# Tuning a minibinder against ribosome-binding factor A

The target is ribosome-binding factor A from Bacteroidota: MESTRQSKISRLLQKDLSEIFQMESRNLFQGKMISVTRVRISPDLGLAKVYLSIFPSDQAESVLKEVKIQTKNLRRLLGNRVGKQLRVVPALSFYVDDSLDYIANIDSLLDK

The starting binder is a 64-residue helical miniprotein: SPEEDERNRLYYLIFLSRAKKIARESGDIEAVERVYRKYRGKAGPFGGIVEFRYRMIIEWIRAQ

Predicted starting complex, target first:
């Protein structure tokens, strides 16, 4: 279970990284749709594990490779957005996770 | 509020999961649009993120 501070930062990073991937889609990622589904920040706030949904899914391996190549650039762009809110911008590591398991739990919390 | 922010994030994820599944399995543009319309106003700060992904998914379907 993440602390309240970790959860707040995780949501901030999810939103800001989602917007970065949106803005950079054409220039860095050849128009591929990259969505952040989860961020897990370490307790010391030094490392953020960023989980990605990539569409189309058959492009996931090649797109993840490009995201990893761009890690330094993405961290710089993130720092420009969150630098006033975080003393230290976390290091980023990226993973593909297109699991639907958590969506089943979410459906049970929301009326249909 | 933290609770409202988490709800908005969850609605974004629901849209994403459902729209991608529809696109992959059927390519049914009208079904993707119905999912988008259901969630577009519920995502709060994620609203623009949802709209952009909706347009990308539609463009992909049309290019198939």
């Amino acid at each position: 279970m993440e602390s309240t501070r970790q959860s707040k930062i995780s949501r901030l990073l999810q939103k800001d990284l989602s917007e970065i991937f949106q803005m950079e889609s054409r220039n860095l990622f050849q128009g591929k749709m990259i969505s952040v589904t989860r961020v897990r920040i370490s307790p010391d706030l030094g490392l953020a594990k960023v989980y990605l949904s990539i569409f189309p899914s058959d492009q996931a391996e090649s797109v993840l490779k490009e995201v990893k190549i761009q890690t330094k650039n993405l961290r710089r762009l993130l720092g420009n957005r969150v630098g006033k809110q975080l003393r230290v911008v976390p290091a980023l590591s990226f993973y593909v996770d297109d699991s639907l398991d958590y969506i089943a739990n979410i459906d049970s919390l929301l009326d249909k | 509020s933290p609770e409202e922010d988490e709800r908005n994030r969850l609605y974004y994820l629901i849209f994403l999961s459902r729209a991608k599944k529809i696109a992959r399995e059927s390519g049914d543009i009208e079904a993707v649009e119905r999912v988008y319309r259901k969630y577009r106003g519920k995502a709060g700060p994620f609203g623009g993120i949802v709209e952009f992904r909706y347009r990308m998914i539609i463009e992909w379907i049309r290019a198939q």

At the center of the target's site are strands carrying Met33, Ser35, Thr37, Ser53 and Phe55, a mix of hydrophobic and small polar side chains. Helical stretches flank them, one bearing Gln14, Ser18 and Gln22, another Leu100, Ile103 and Asp107. The binder meets this surface mainly through helices 1 and 3.

All structures and binding effects here are computed rather than measured. Each step mutates the current lead, the best design up to that point.

## Step 1: I57V

Binder Ile57, in helix 3, rests against the target's Met33 and Phe55. Does I57V make the binder stickier?

No, it is predicted to be far less sticky, and the mutation is dropped. No reliable bound arrangement emerges. Valine is one carbon smaller, so it may leave a gap against these hydrophobic residues.

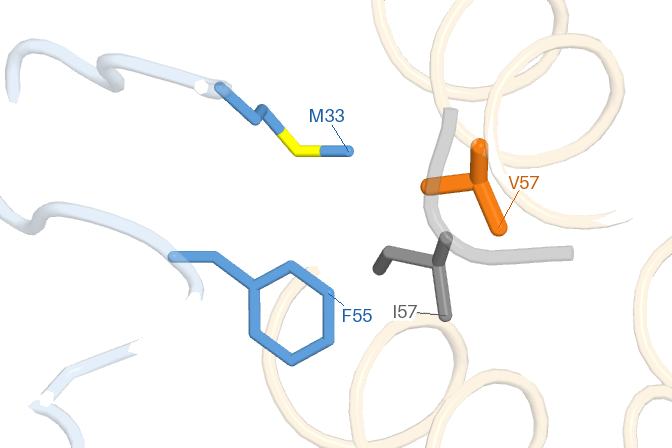
I57V, with the old side chain in gray, the new one in orange, and target Met33 and Phe55 in blue. These views use one predicted model apiece and draw its polar contacts as dashes; a bond that most other predictions lack is treated as absent in the text.

## Step 2: L16Q

Binder Leu16, in helix 1, lies against the target's Ser35. Would L16Q compromise the binder's hold?

Yes, probably severely, so leucine stays. The variant cannot be placed on the target with confidence. Although serine is polar, the space beside it may be too enclosed for a glutamine amide to satisfy its hydrogen bonds.

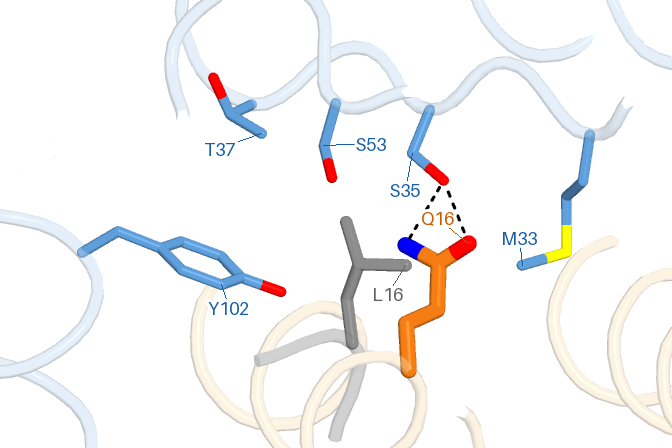
L16Q among target Met33, Ser35, Thr37 and Ser53.

## Step 3: Y12F, P45L and F52Y

Binder Tyr12, in helix 1, hydrogen-bonds to the backbone of target Val36. The binder's loop residue Pro45 touches target Lys15, and its Phe52, in helix 3, touches target Gln22. After Y12F, P45L and F52Y, how well does it bind?

Probably about as well as before, so the current lead stands. Phe12 and Leu45 only graze the target, while Tyr52 keeps the Gln22 contact. Binder Tyr11 leaves target Leu110, and binder Arg9 nears the like-charged target Arg38. The Tyr12 hydrogen bond looks dispensable, though opposing effects could be cancelling.

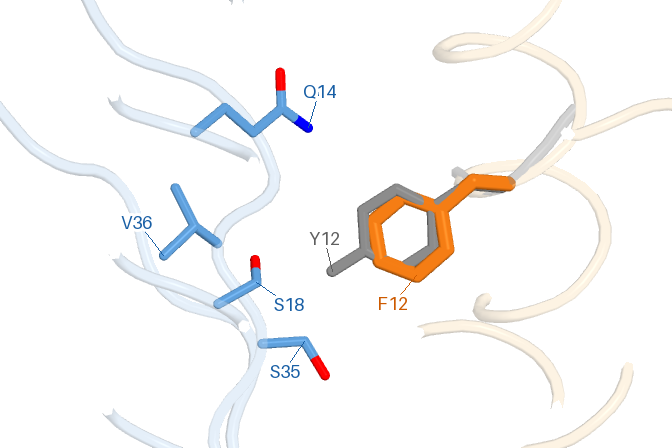
Y12F near target Gln14, Ser18, Ser35 and Val36.

## Step 4: L16Y

L16Y puts an aromatic ring where the binder's leucine meets target Ser35. Does it cost us anything?

Yes, a great deal of predicted binding, and it is discarded. There is no trustworthy complex to inspect. Both tyrosine and glutamine add polarity and change the shape, suggesting that this spot prefers a compact hydrophobic side chain.

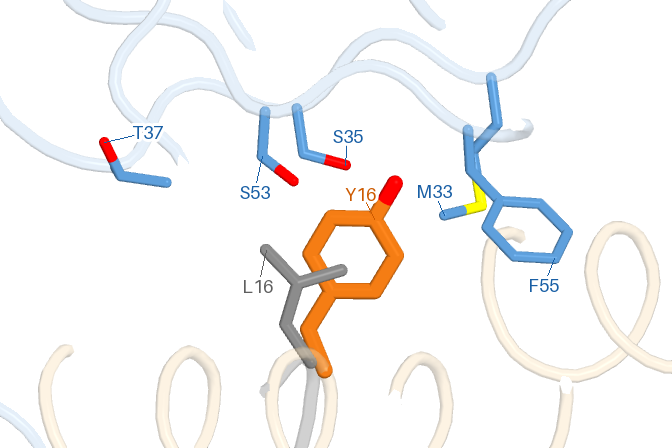
L16Y laid onto the earlier design's pose, near target Met33, Ser35, Thr37, Ser53 and Phe55.

## Step 5: I57Y

Suppose I57Y enlarges the binder side chain that meets target Met33 and Phe55. What happens to binding?

Predicted binding decreases, so the current lead is unchanged. Tyr57 touches the same partners, and binder Arg24 gains a salt bridge to target Asp101. However, binder Lys20 loses target Met33 and Ser53, and binder Arg53 loses its hydrogen bond to the target's Ser18 backbone. The ring may be nudging neighboring contacts apart.

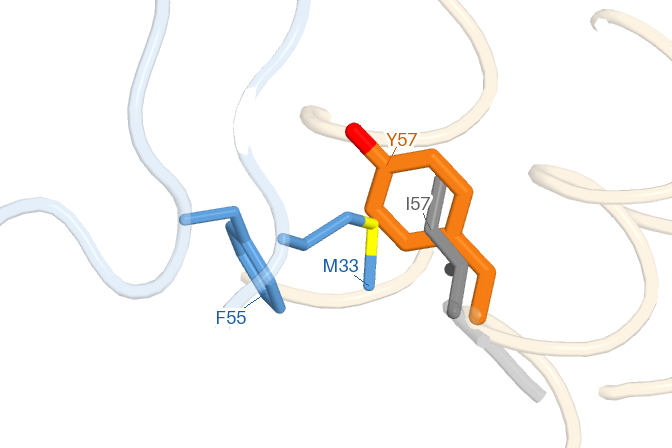
I57Y beside target Met33 and Phe55.

## Step 6: F46N

Binder Phe46, early in helix 3, leans on the target's Gln14 and Lys15. Does F46N make the binder stickier?

No, it is expected to be much less sticky, and Phe46 remains. The variant finds no convincing position on the target. Glutamine and lysine have hydrocarbon stems that a ring can cover, which small, polar asparagine probably does poorly.

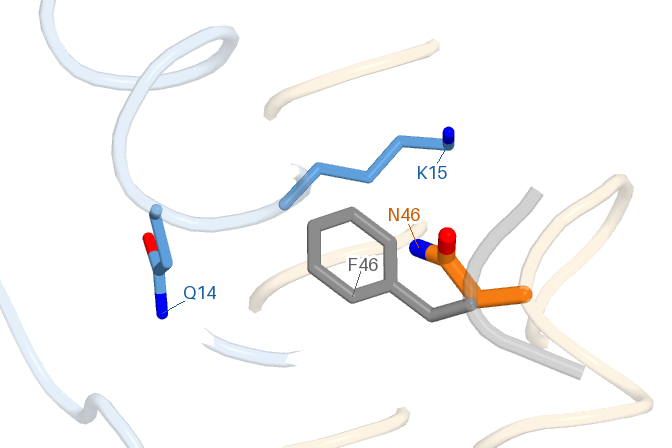
F46N laid onto the earlier design's pose, beside target Gln14 and Lys15.

## Step 7: W60M

Near the end of helix 3, binder Trp60 covers target Phe55 and Pro56. Would W60M weaken the hold?

Yes, it likely would, and tryptophan is retained. Met60 reaches target Lys32, Met33 and Phe55, but not Pro56. A flexible chain seems a poor substitute for a broad, rigid ring here.

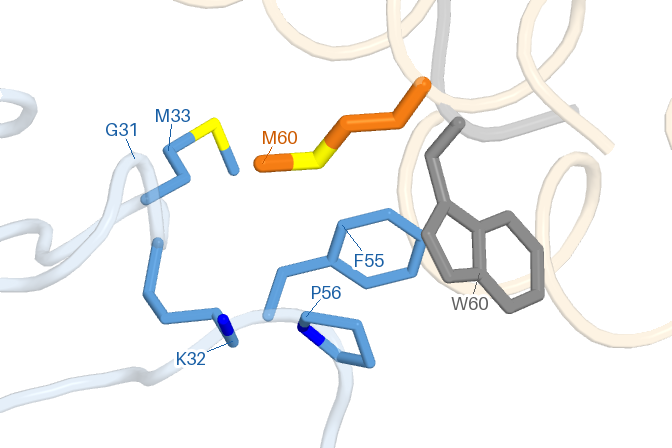
W60M with target Lys32, Met33, Phe55 and Pro56.

## Step 8: L10R, L13M and L16F

Along binder helix 1, Leu10, Leu13 and Leu16 touch target Ile106, Thr37 and Ser35, respectively. After L10R, L13M and L16F, how well does the binder bind?

Probably far less well, so the leucines stay. No dependable pose is found. Adding charge and bulk may spoil this hydrophobic face. The result agrees with the earlier losses at position 16, but cannot be pinned on one mutation.

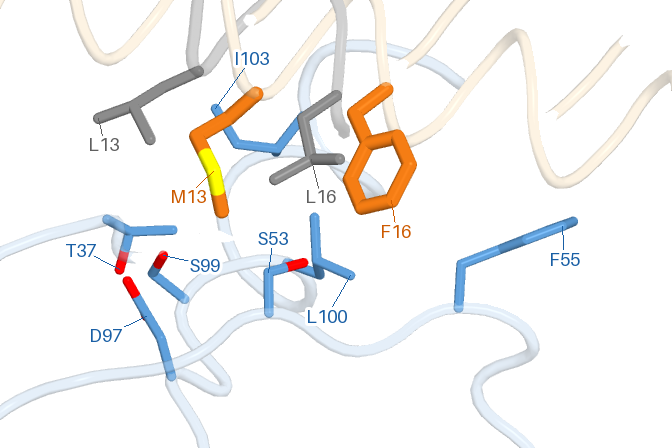
L13M and L16F near target Thr37, Ser53, Phe55, Leu100 and Ile103.

## Step 9: E6V, Y12T and I57L

Binder Glu6, in helix 1, brushes target Arg11. Binder Tyr12 bonds to the target's Val36 backbone, and binder Ile57 meets target Met33 and Phe55. Do E6V, Y12T and I57L together cost any binding?

Yes, the computed loss is large, and the combination is set aside. The bound arrangement is too uncertain for contacts to show which mutation is responsible.

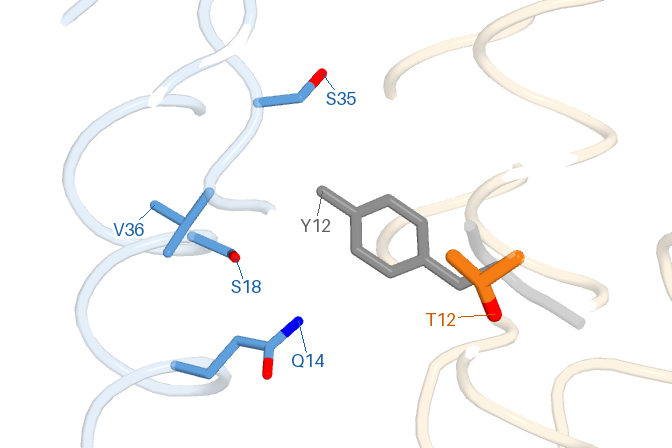
Y12T near target Gln14, Ser18, Ser35 and Val36.

## Step 10: I57L

Now take I57L alone, moving the branch in the binder side chain that faces target Met33 and Phe55. What happens to binding?

Predicted binding increases, and this variant becomes the current lead. Leu57 keeps both partners, and binder Leu10 picks up target Leu110. With valine and tyrosine both faring worse, the position seems to need this size, and leucine's shape may fit more comfortably. The loss in step 9 therefore probably involves E6V, Y12T or both.

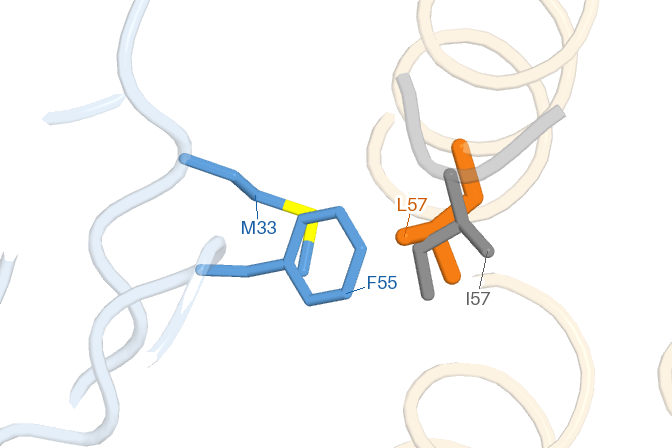
I57L beside target Met33 and Phe55.

## Step 11: Y11I, K20M and M56I

In binder helix 1, Tyr11 skims target Leu110, while Lys20 lies along target Met33 and Phe55 and hydrogen-bonds to target Ser53. Binder Met56, in helix 3, also touches Met33. Do Y11I, K20M and M56I make the binder stickier?

No, the prediction is far less sticky, and none is kept. Ile11 makes no lasting contact, Met20 trades the Ser53 bond for contact with target Leu100, and Ile56 stays on Met33. Binder Ser17 and Arg18 gain contacts while Leu10, Ile14 and Leu16 lose some, so helix 1 may sit less well. No single mutation can be blamed.

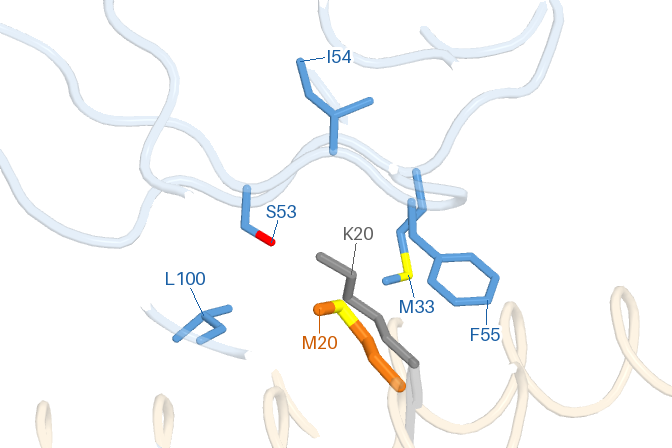
K20M among target Met33, Ser53, Phe55 and Leu100.

## Step 12: Y12F, I49Q and F52W

Binder Tyr12 bonds to the target's Val36 backbone. In binder helix 3, Ile49 touches target Lys15, Ser18 and Glu19, and Phe52 touches target Gln22. Would Y12F, I49Q and F52W compromise the hold?

Unlikely; it would probably tighten, and all three join the current lead. Gln49 hydrogen-bonds to target Ser18 and the Lys15 backbone, Trp52 spreads across target Gln22, Ser25 and Met33, and Phe12 makes only glancing contact. Binder Arg53 adds a bond to Ser18, though binder Asp5 and Phe46 lose some packing. Better polar pairing and a wider ring plausibly help, but the credit belongs to the set.

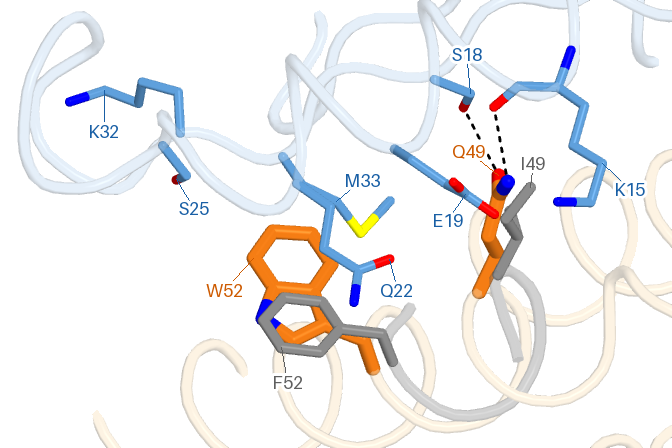
I49Q and F52W with target Lys15, Ser18, Glu19, Gln22, Ser25 and Met33.

## Step 13: A43V

Binder Ala43, in helix 2, has no consistent contact with the target. After A43V, how well does the binder bind?

Probably about as well as before, and alanine stays. Valine also remains clear of the target, which likely explains the indifference.

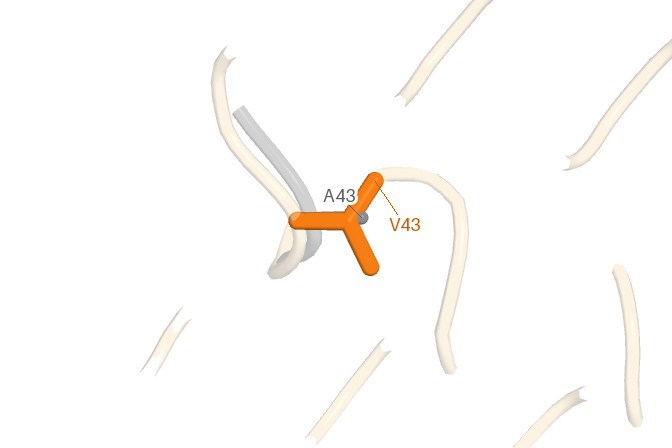
A43V, with no target residue close enough to be drawn.

## Step 14: M56L

Binder Met56 rests on target Met33. Does M56L cost us anything?

No, predicted binding holds, but without a gain the mutation is not adopted. Leu56 makes the same contact, suggesting that either hydrophobic chain can do this job.

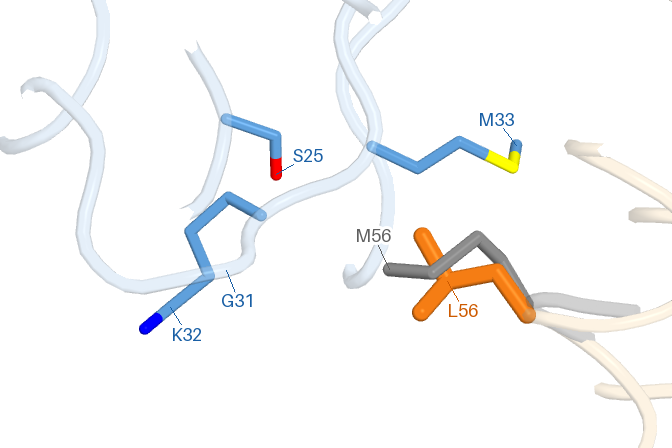
M56L near target Ser25, Gly31, Lys32 and Met33.

## Step 15: R18K

Binder Arg18, in helix 1, lies against target Asp107 and forms a salt bridge with it. If we introduce R18K, what happens to binding?

It is expected to stay put, and the current lead keeps arginine. Lysine preserves both the packing and the salt bridge, so the positive charge may matter more than the group carrying it.

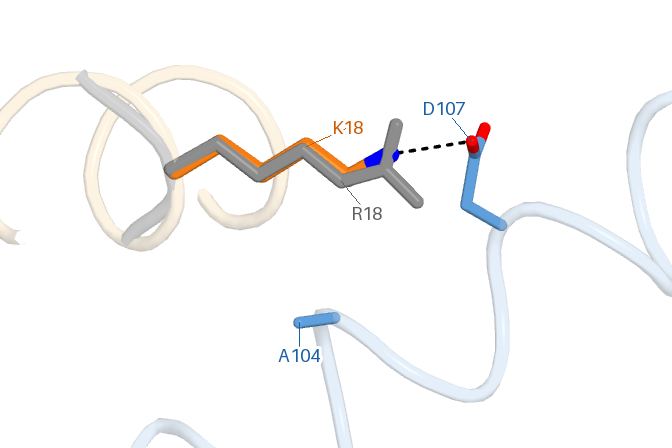
R18K beside target Ala104 and Asp107.

## Step 16: R53Q

Binder Arg53, in helix 3, hydrogen-bonds to the target's Ser18, Gln22 and Ser35 and to its backbone at Ser18 and Ile34. It also presses against target Met33 and Ser35. Does R53Q make the binder stickier?

No, it is modelled as far less sticky and is rejected. Gln53 retains only the Met33 contact and the Ser35 bond, and binder Phe46 and Gln49 lose their links to target Lys15. New contacts elsewhere apparently cannot compensate. Shorter and with fewer hydrogen-bond donors, glutamine probably cannot bridge the target's helix and strand as arginine does.

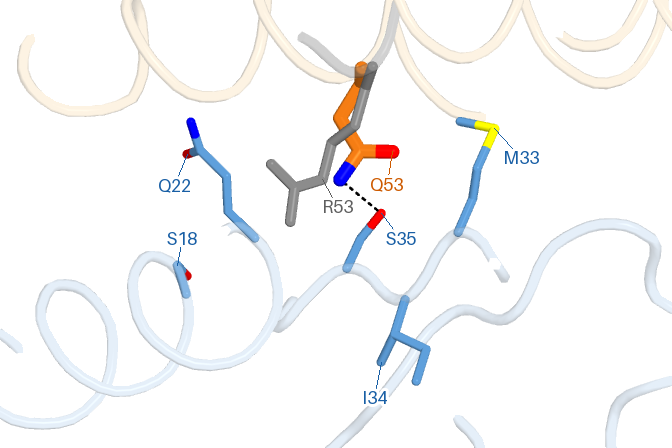
R53Q among target Ser18, Gln22, Met33, Ile34 and Ser35.

## Step 17: R9W, Q49Y and R53Q

Binder Arg9, in helix 1, hydrogen-bonds to target Gln14 and the Thr37 backbone. Binder Gln49 bonds to target Ser18 and the Lys15 backbone, and Arg53 holds the network just described. Would R9W, Q49Y and R53Q loosen the hold?

Yes, probably by a lot, so none is carried forward. Trp9 keeps the Thr37 bond but not the Gln14 bond, Tyr49 touches target Ser18 and Gln22 without hydrogen bonding, and Gln53 again loses most of the network. R53Q could account for the drop alone, leaving the other two hard to judge.

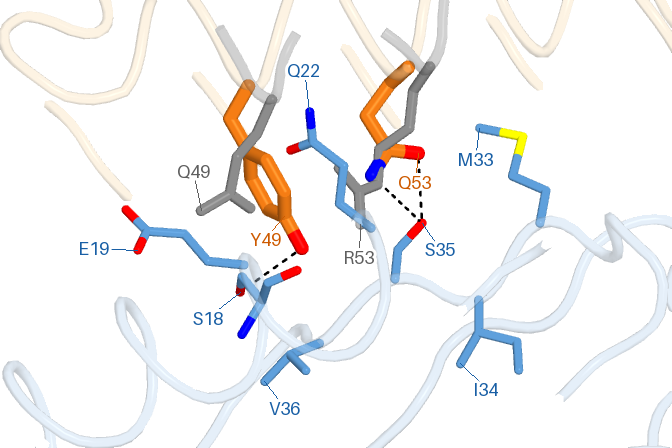
R53Q and Q49Y with target Ser18, Glu19, Gln22, Met33 and Ser35.

## Step 18: K20D

Binder Lys20 lies along target Met33 and Phe55 and hydrogen-bonds to target Ser53. K20D shortens it and reverses its charge. Does that cost any binding?

No, it gains predicted binding and enters the current lead. Asp20 touches only Phe55, so its own contacts do not explain the gain. The binder shifts, its Asp5 and Glu6 forming salt bridges with target Arg11 and Arg38, respectively, while some contacts with target Gln14 and Lys15 lapse. The short side chain may allow a better overall seating.

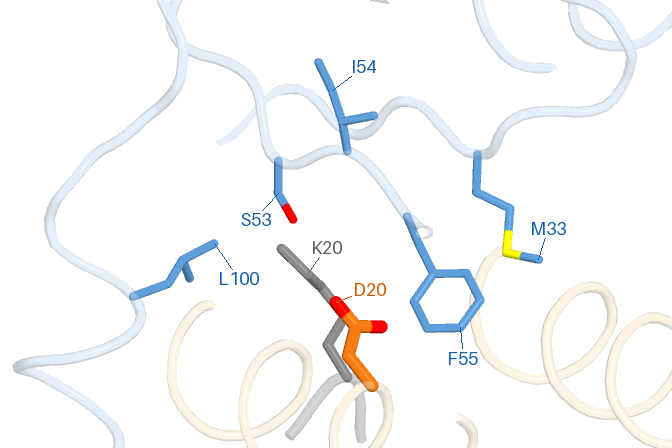
K20D near target Met33, Ser53, Phe55 and Leu100.

## The resulting design

The best design comes from step 18 and carries Y12F, K20D, I49Q, F52W and I57L. It is predicted to bind far better than the start, with a confidently modelled interface.

Its sequence is: SPEEDERNRLYFLIFLSRADKIARESGDIEAVERVYRKYRGKAGPFGGQVEWRYRMLIEWIRAQ

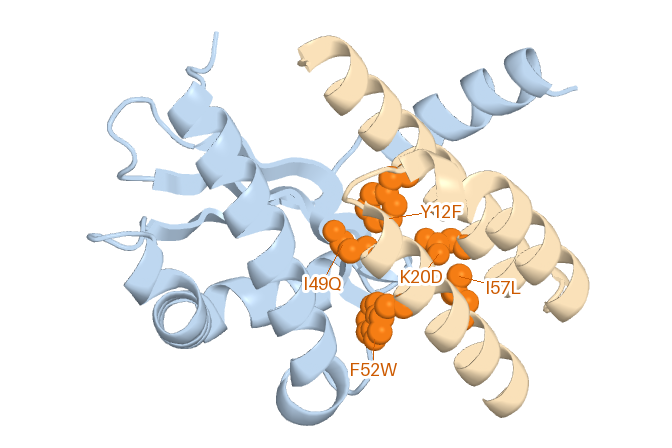
The whole final complex, with the target in pale blue, the binder in pale orange, and side chains that differ from the start as orange spheres.

## What this target wants from a binder

The predictions favor well-fitted hydrophobic cover for target Met33 and Phe55: leucine at binder position 57, tryptophan at 60, and methionine or leucine at 56. Alongside these they favor Arg53, which in the final pose bonds to target Ser35 and Ser53. Binder Phe12, Gln49 and Trp52 are favored as a group.

Binder Leu10, Leu13, Ile14 and Leu16 present a hydrophobic face to target Thr37, Leu100 and Ile103, while binder Phe46 covers target Gln14 and Thr37. Around the rim, the final model pairs acids at binder positions 5 and 6 with target arginines, and a positive charge at 18 with target Asp107 and Asp111. Aspartate is favored over lysine at binder position 20, perhaps through its effect on the pose.

On the binder, the predictions argue against valine or tyrosine at 57, glutamine or tyrosine at 16, asparagine at 46, methionine at 60 and glutamine at 53.